Stepwise changes to a nanobody against dolichyl phosphate glucosyltransferase

The target, Flavobacterium dolichyl phosphate glucosyltransferase (possibly a single domain): MKVLIVDNERHILTSLGRCLSDLGYEIECCDNTRDAVNSFNAFQPDLLIADISLSVVYPMVPMINKPKANRAGLEVIQYIRNVKKVSTPVMVVSCHSDERVFNKTFELGVNDYAKMPISISDIEARAKRLTSGIDNAIFSLN

The starting nanobody, numbered sequentially along the chain: QVQLVETGGGLVQPGGSLRLSCTASGFIFGFRSMTWYRQAPGKQRELVAVIGSGGSRTNYTDSVRGRFTISRDNTKNMVYLQMNSLKPEDTAVYYCNVGRRDSWGQGTQVTVSS

Modelled complex:
């Protein structure tokens, strides 16, 4: 089963990616929108895990250094729902207890919302529930 | 910015071997699948091999299966292509990439000629 993880915090990505890889998931991790869109199209994940908290909490802040904002998760979800128009399962993970983040997940049509802190075992249980019945695919050439 | 630098190309006789290297930066290398492509004169660029982020899952186009081996070293941010039993048909510029990016490095020329 293939999982794409999108977040701007690299050490969180690498920790989660390693844990899920050790459980037998095939993992790609991206910390920006361009890489995440490229990964989604080439890797064709069965599940997207994303953090959208900063994009929802600070939507009107002018972005001088766009890579510092956690917009990658939001933009990839919008891409797969509005541009690709696919129903790939999406789990949103949030460090913030902001109701705006929860409400945004409904607007984006995401499948699960998990508040940090969260255990690796809970993420795994959610991932299994969201992807039940999905067949795994091996690497394709194009 | 993603940067990919290919090295290790050269002139070899048919049946010879070469090992290509790719140095990668500007993305989370250890958690991205990597690819080798090639482009022969007058032809479209084609996918040659793919390797998963963990390094254990690989696949190859049929014309190189059994002759080429893709590998990676995640501690050095390097991808390799070991090319054995080279044929004139393998003559091309070889490129590494991540995902399906439209931006490419310079590539490395492989020429198989007697």
């Amino acid at each position: 089963m293939k999982v794409l993880i999108v977040d701007n915090e690299r050490h969180i990505l690498t920790s989660l990616g390693r844990c899920l890889s050790d459980l037998g998931y095939e993992i790609e991790c991206c910390d920006n929108t361009r890489d995440a869109v490229n990964s989604f199209n080439a890797f064709q994940p069965d599940l997207l895990i994303a953090d959208i908290s900063l994009s929802v909490v600070y939507p009107m802040v002018p972005m001088i250094n766009k890579p510092k904002a956690n917009r990658a998760g939001l933009e990839v979800i919008q891409y797969i729902r509005n541009v690709k128009k696919v129903s790939t399962p999406v789990m949103v993970v949030s460090c913030h207890s902001d109701e705006r983040v929860f409400n945004k997940t409904f607007e984006l049509g995401v499948n699960d919302y998990a508040k940090m802190p969260i255990s690796i075992s809970d993420i795994e249980a959610r991932a299994k529930r969201l992807t039940s019945g999905i067949d795994n695919a091996i690497f394709s050439l194009n | 910015q993603v940067q990919l630098v290919e090295t290790g190309g050269g002139l070899v006789q048919p049946g010879g071997s070469l090992r290509l290297s790719c140095t990668a930066s500007g993305f989370i290398f250890g958690f991205r699948s990597m690819t080798w492509y090639r482009q022969a004169p007058g032809k479209q660029r084609e996918l040659v091999a793919v390797i998963g982020s963990g390094g254990s899952r690989t696949n190859y186009t049929d014309s190189v299966r059994g002759r080429f081996t893709i590998s990676r070293d995640n501690t050095k941010n390097m991808v390799y292509l070991q090319m054995n039993s080279l044929k004139p048909e393998d003559t091309a510029v070889y490129y590494c990439n991540v995902g399906r990016r439209d931006s490419w490095g310079q590539g490395t020329q492989v020429t198989v000629s007697s």

All structures and binding effects described here are computed, and none has been measured.

Step 1. With p.Arg100Gly in the binder's CDR3, predicted affinity rises sharply. Arg100 rests against target Ala42, whereas glycine only grazes Ala42 and Asn38. Meanwhile, binder Arg32 gains packing and a salt bridge with target Asp35. Removing the long side chain may give Arg32 better access to that helix. This variant becomes the working design.

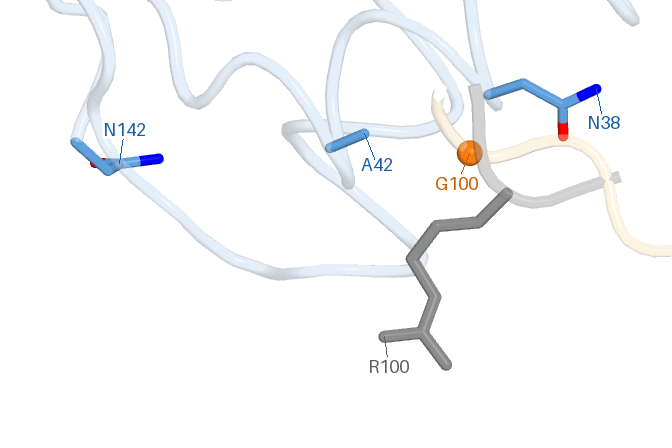
Binder p.Arg100Gly near target Asn38 and Ala42, with the old side chain gray, the new one orange and target residues blue. Dashes in these pictures mark polar contacts in a single prediction; the text counts only contacts that most of the models share.

Step 2. The CDR1 substitution p.Arg32Thr makes predicted affinity fall steeply. Arg32 lies against target Glu28, Cys30, Asp35 and Ser39, forming salt bridges with both acids. Threonine is short and neutral, so it probably cannot link them. The variant has no reliably modelled binding position, and arginine stays.

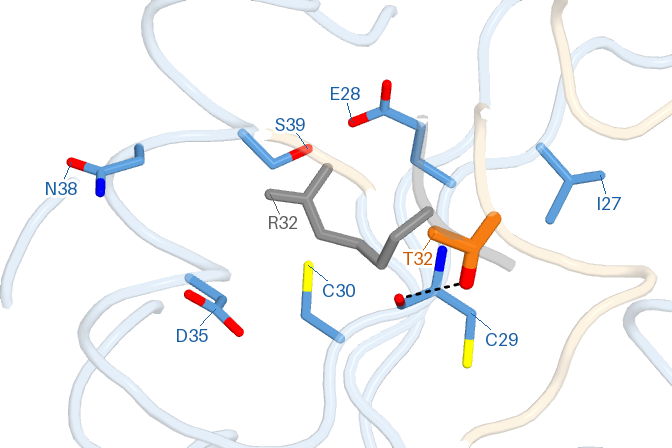
Binder p.Arg32Thr with target Glu28, Cys30, Asp35 and Ser39.

Step 3. Predicted affinity falls far below the working design's with p.Arg32Ser. The binder's placement is uncertain, so no new contacts can be described. Serine can form hydrogen bonds, but a small hydroxyl is presumably a poor replacement for a long, charged side chain between target Glu28 and Asp35.

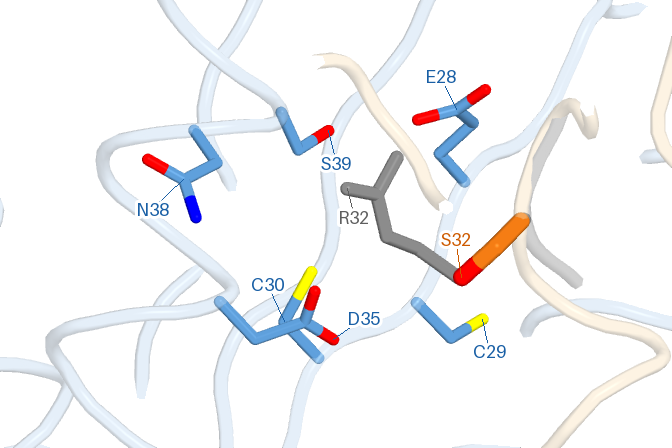
Binder p.Arg32Ser, overlaid on the earlier pose, near target Glu28, Asp35 and Ser39.

Step 4. Together, p.Ile28Phe and p.Phe31Lys in CDR1 bring a large fall in predicted affinity. In the working design, Ile28 packs against target Arg10, Cys29, Cys30 and Asp31. Binder Phe31 sits between a target helix (Thr14, Gly17, Arg18) and strand (Ile27, Cys29), with a backbone hydrogen bond to Cys29. The variant yields no dependable pose. Extra bulk at 28 or a charge at 31 could be responsible, and both substitutions are dropped.

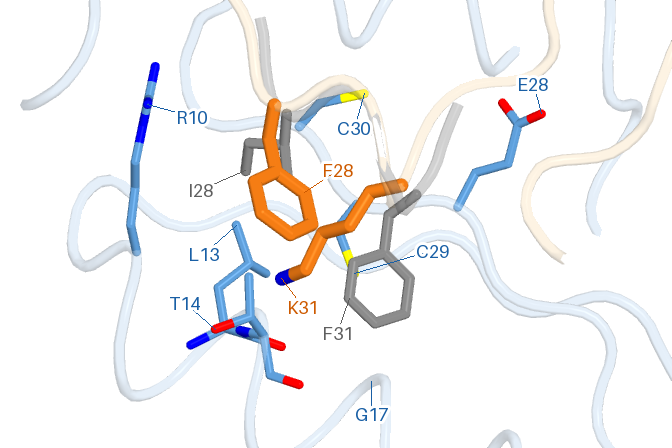
Binder p.Ile28Phe and p.Phe31Lys, overlaid on the earlier pose, near target Arg10, Thr14, Gly17 and Cys29.

Step 5. On its own, p.Ile28Arg causes predicted affinity to fall heavily. The isoleucine's packing gives way to an uncertain binding arrangement. Arginine would bring a positive charge close to target Arg10 and replace a nonpolar contact with Cys29, either of which may be unfavorable.

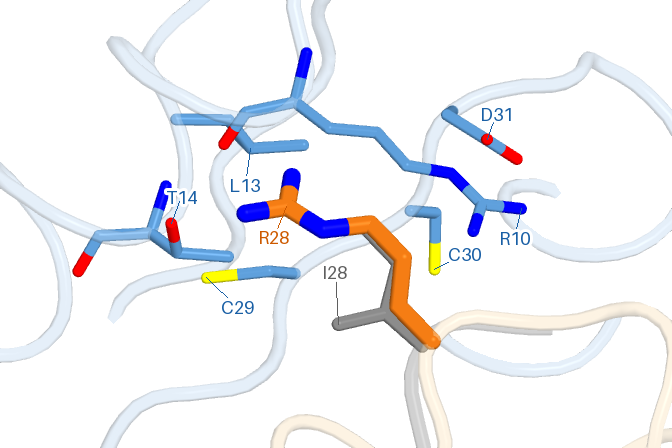
Binder p.Ile28Arg, overlaid on the earlier pose, near target Arg10, Cys29, Cys30 and Asp31.

Step 6. For p.Arg32Tyr, predicted affinity falls a long way, and the binder cannot be placed with confidence. Tyrosine is large but cannot form the salt bridges to target Glu28 and Asp35. Taken with threonine and serine, this suggests that the site needs positive charge as well as reach.

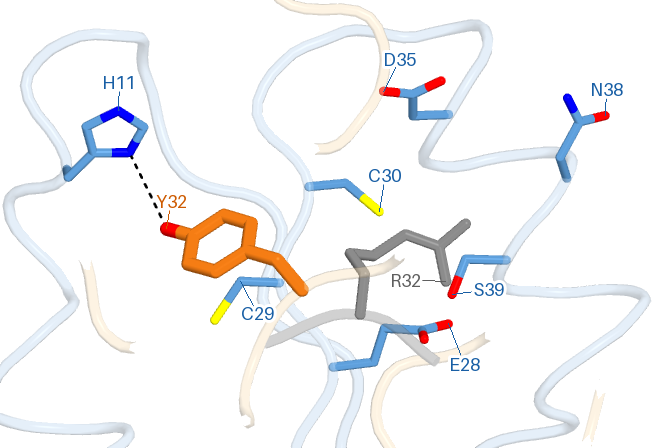
Binder p.Arg32Tyr with target Glu28, Cys30, Asp35 and Ser39.

Step 7. A steep fall in predicted affinity follows p.Phe31Ile. Isoleucine keeps the position hydrophobic, yet no trustworthy pose emerges. Its shorter, branched side chain probably cannot cover the surface from target Thr14 and Gly17 across to Ile27 as the flat phenyl ring does.

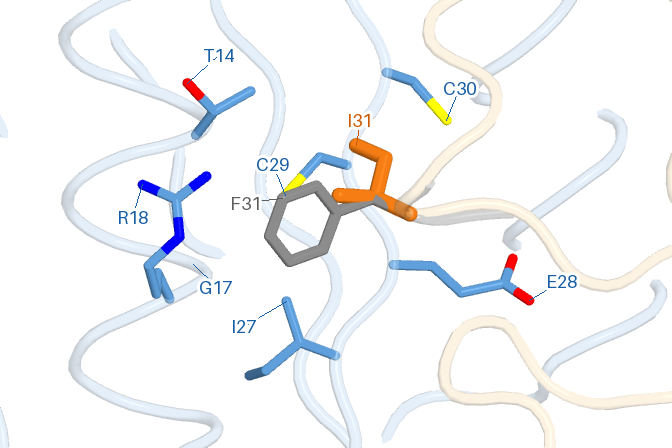
Binder p.Phe31Ile, overlaid on the earlier pose, near target Thr14, Gly17, Arg18 and Ile27.

Step 8. Under p.Phe31Trp, predicted affinity falls sharply and the binding geometry is unresolved. Tryptophan is aromatic, but its double ring may be too large for the space between the target's helix and strand. Shape seems to matter here as well as hydrophobicity, and Phe31 stays.

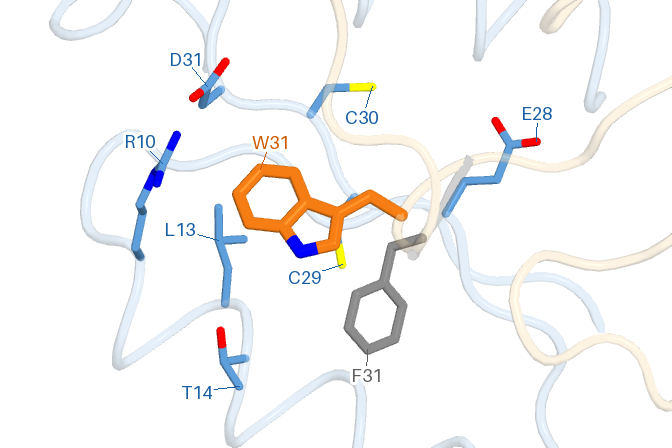
Binder p.Phe31Trp with target Leu13, Thr14 and Cys29.

Step 9. Combining p.Ile28Val with p.Gly100Arg, predicted affinity falls greatly. Valine offers one carbon fewer for packing near target Arg10 and Cys29, while Arg100 reverses step 1. That reversal is probably costly, but with no reliable pose and no test of valine alone, the loss cannot be apportioned.

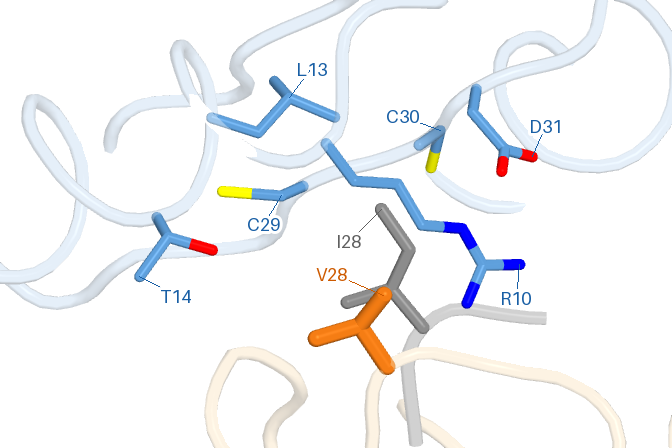
Binder p.Ile28Val near target Arg10, Cys29 and Cys30.

Step 10. The CDR1 substitution p.Ser33Lys produces a large fall in predicted affinity. Ser33 hydrogen-bonds to target Glu28 through both its backbone and its side chain. Lysine might seem a natural partner for glutamate, but the variant has no well-defined placement. Its length likely spoils a close contact that suits serine.

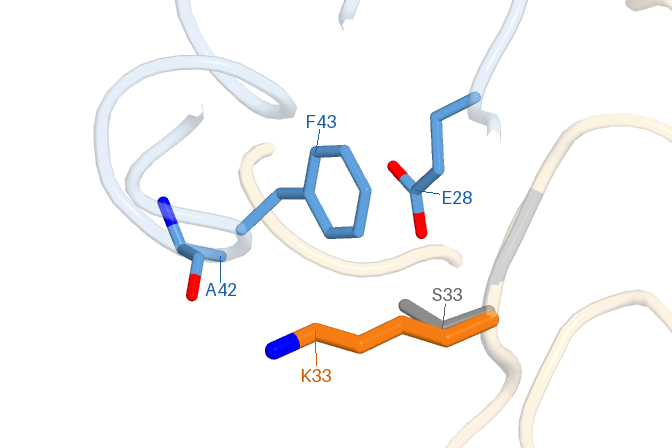
Binder p.Ser33Lys, overlaid on the earlier pose, near target Glu28, Ala42 and Phe43.

Step 11. Predicted affinity rises with p.Gly52Asn in CDR2. Glycine has no consistent target contact, and asparagine just brushes target Glu26. Binder Phe31 adds packing on target Glu28, while binder Arg57 stops packing on Glu26 but keeps its salt bridge. These modest shifts do not clearly explain the gain. Asn52 joins the working design.

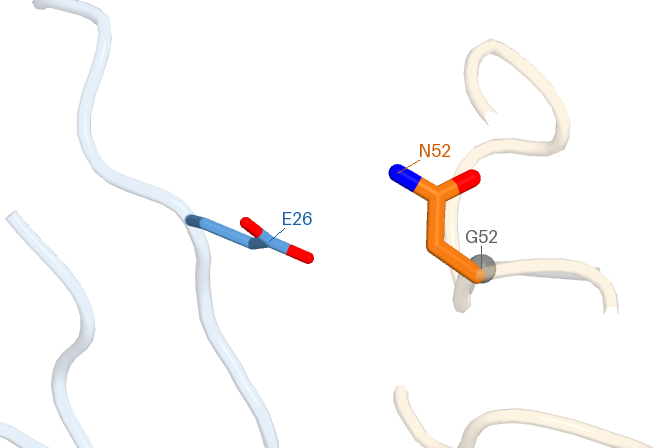
Binder p.Gly52Asn beside target Glu26.

Step 12. With p.Arg57Lys in CDR2, predicted affinity is essentially unchanged. Lysine forms a salt bridge to target Glu26 just as arginine does, which suggests that either positive side chain can serve. The working design keeps Arg57.

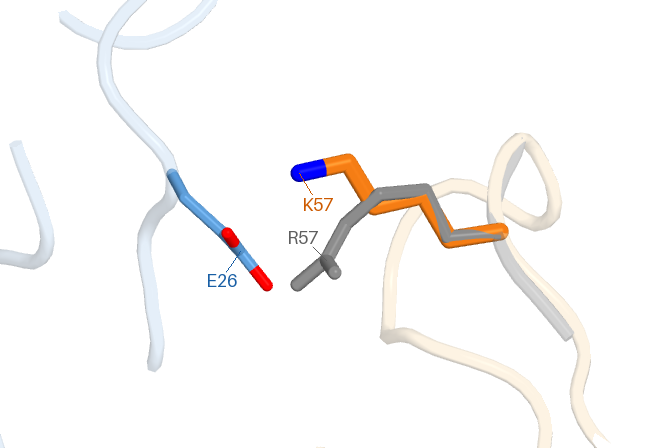
Binder p.Arg57Lys beside target Glu26.

Step 13. Introducing p.Gly100Leu makes predicted affinity fall markedly. Glycine sits lightly against target Asn38 and Ala42, and the leucine variant cannot be positioned reliably. Since uncharged leucine fares badly as well as arginine, bulk beside this helix is a plausible problem. Gly100 stays.

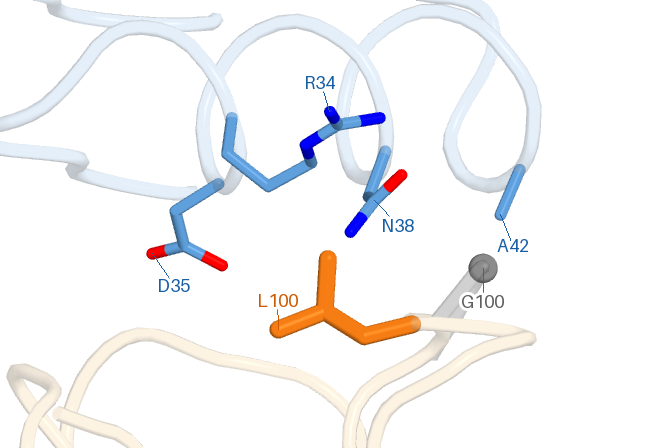
Binder p.Gly100Leu, overlaid on the earlier pose, near target Asp35, Asn38 and Ala42.

Step 14. When p.Ile28Met and p.Gly30Glu enter CDR1 together, predicted affinity rises. Met28 keeps the packing on target Arg10 and Cys29, and exchanges target Cys30 and Asp31 for Leu13, a hydrophobic partner suited to its flexible side chain. Binder Glu30 forms a salt bridge with target Arg18, where glycine had no lasting contact. Binder Asn52 also gains a hydrogen bond to target Glu26. Neither substitution can be credited alone, and both pass into the working design.

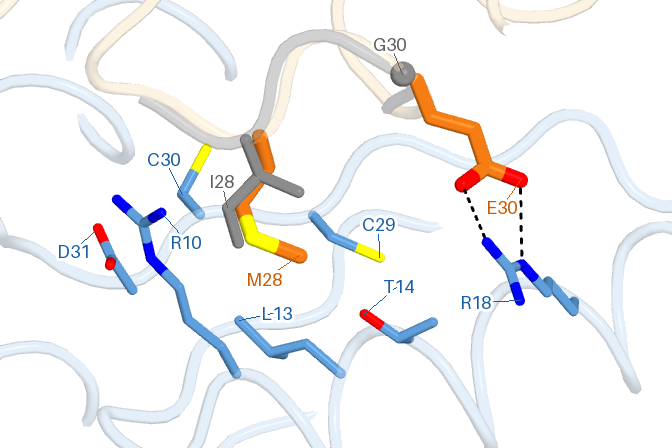
Binder p.Ile28Met and p.Gly30Glu with target Arg10, Leu13, Arg18 and Cys29.

Step 15. The pair p.Glu30Gly and p.Gly100Trp gives a steep fall in predicted affinity. Trp100 packs against target Arg34, Asp35 and Asn38 and hydrogen-bonds to Asp35, and binder Asp102 gains a salt bridge to Arg34. However, target Arg18 loses both its salt bridge to binder Glu30 and its packing with binder Phe31. Those losses, bulk at 100, or both may outweigh the new contacts. Neither substitution is kept.

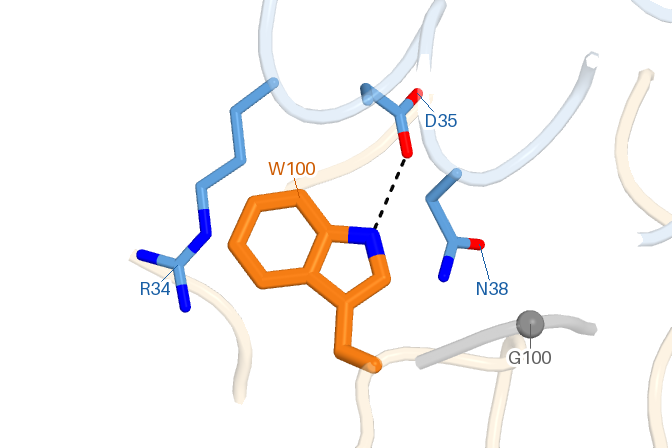
Binder p.Gly100Trp near target Arg34, Asp35 and Asn38, with the old binder overlaid on the new pose.

Step 16. Predicted affinity falls sharply with p.Phe31Tyr. Tyrosine retains packing on target Thr14 and Cys29 and the backbone hydrogen bond, but loses target Gly17, Arg18, Ile27 and Glu28. Binder Met28 also shifts from target Leu13 toward Cys30 and Asp31. One added hydroxyl appears enough to unseat the ring and disturb its neighbor, so Phe31 remains.

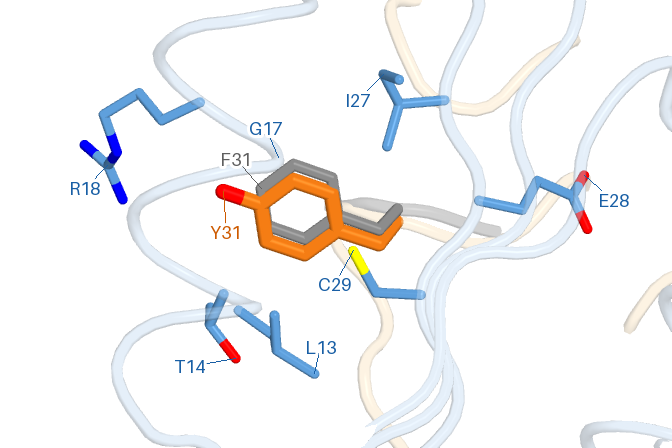
Binder p.Phe31Tyr with target Thr14, Gly17, Arg18, Ile27 and Cys29.

Step 17. In CDR2, p.Ser53Lys leads to a large fall in predicted affinity. Ser53 hydrogen-bonds to the backbone of target Ile27, a short-range contact with the strand. The lysine variant's pose is uncertain, but a long, charged side chain probably cannot fit the same space.

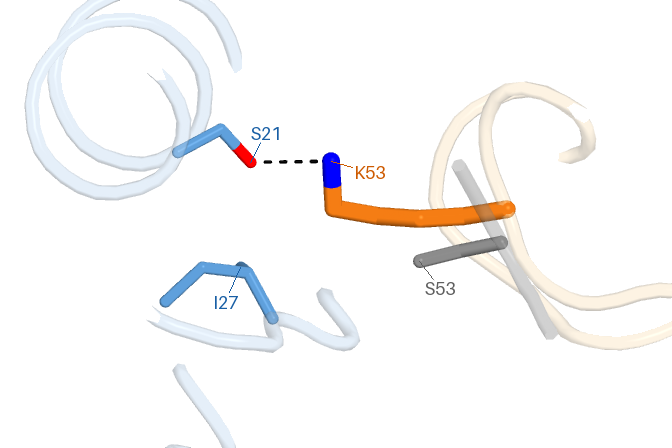
Binder p.Ser53Lys near target Ser21 and Ile27.

Step 18. With p.Glu30Trp and p.Phe31Tyr together, predicted affinity falls far below that of the working design. Trp30 gives up the salt bridge to target Arg18 and finds no stable partner. Tyr31 hydrogen-bonds to the backbone of target Thr14 and Arg18 and keeps most of phenylalanine's contacts, but no longer packs on Arg18 or Ile27. Tyrosine alone is already costly in step 16, so tryptophan's share is unclear. Both are discarded.

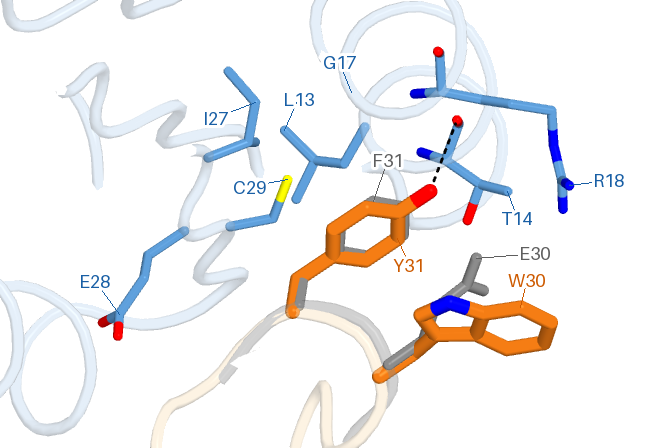
Binder p.Glu30Trp and p.Phe31Tyr with target Thr14, Gly17, Arg18 and Ile27.

The best design overall is the one from step 14, carrying p.Ile28Met, p.Gly30Glu, p.Gly52Asn and p.Arg100Gly. Its predicted affinity is far above the starting nanobody's, and its interface is modelled with confidence.

Final sequence: QVQLVETGGGLVQPGGSLRLSCTASGFMFEFRSMTWYRQAPGKQRELVAVINSGGSRTNYTDSVRGRFTISRDNTKNMVYLQMNSLKPEDTAVYYCNVGGRDSWGQGTQVTVSS

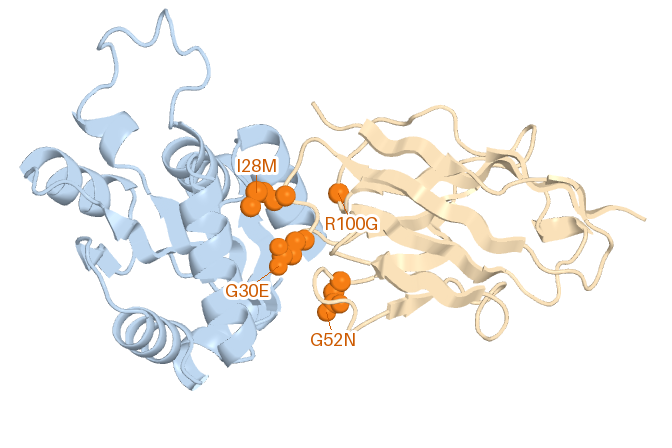
The whole final complex, with the target pale blue, the binder pale orange and side chains that differ from the start as orange spheres.

For this target, the predictions favor a binder whose CDR1 and CDR2 fit closely along the strand from Glu26 to Cys30, with CDR1 reaching the helices on either side. Binder Phe31 and Arg32 appear central: a phenyl ring between helix and strand, and a long, positive side chain bridging target Glu28 and Asp35. Small hydrogen-bonding serines suit binder positions 33 and 53. Target Glu26 is well matched by asparagine at binder 52 and arginine or lysine at 57. Methionine at binder 28 and glutamate at 30 are favored as a pair, supplying hydrophobic contact with target Leu13 and a countercharge for Arg18.

The predictions argue against arginine at binder 28, isoleucine, tryptophan or tyrosine at 31, neutral replacements at 32, and lysine at 33 or 53. At binder position 100 they favor glycine, since every variant with a larger residue there has much lower predicted affinity, even when that residue makes more contacts.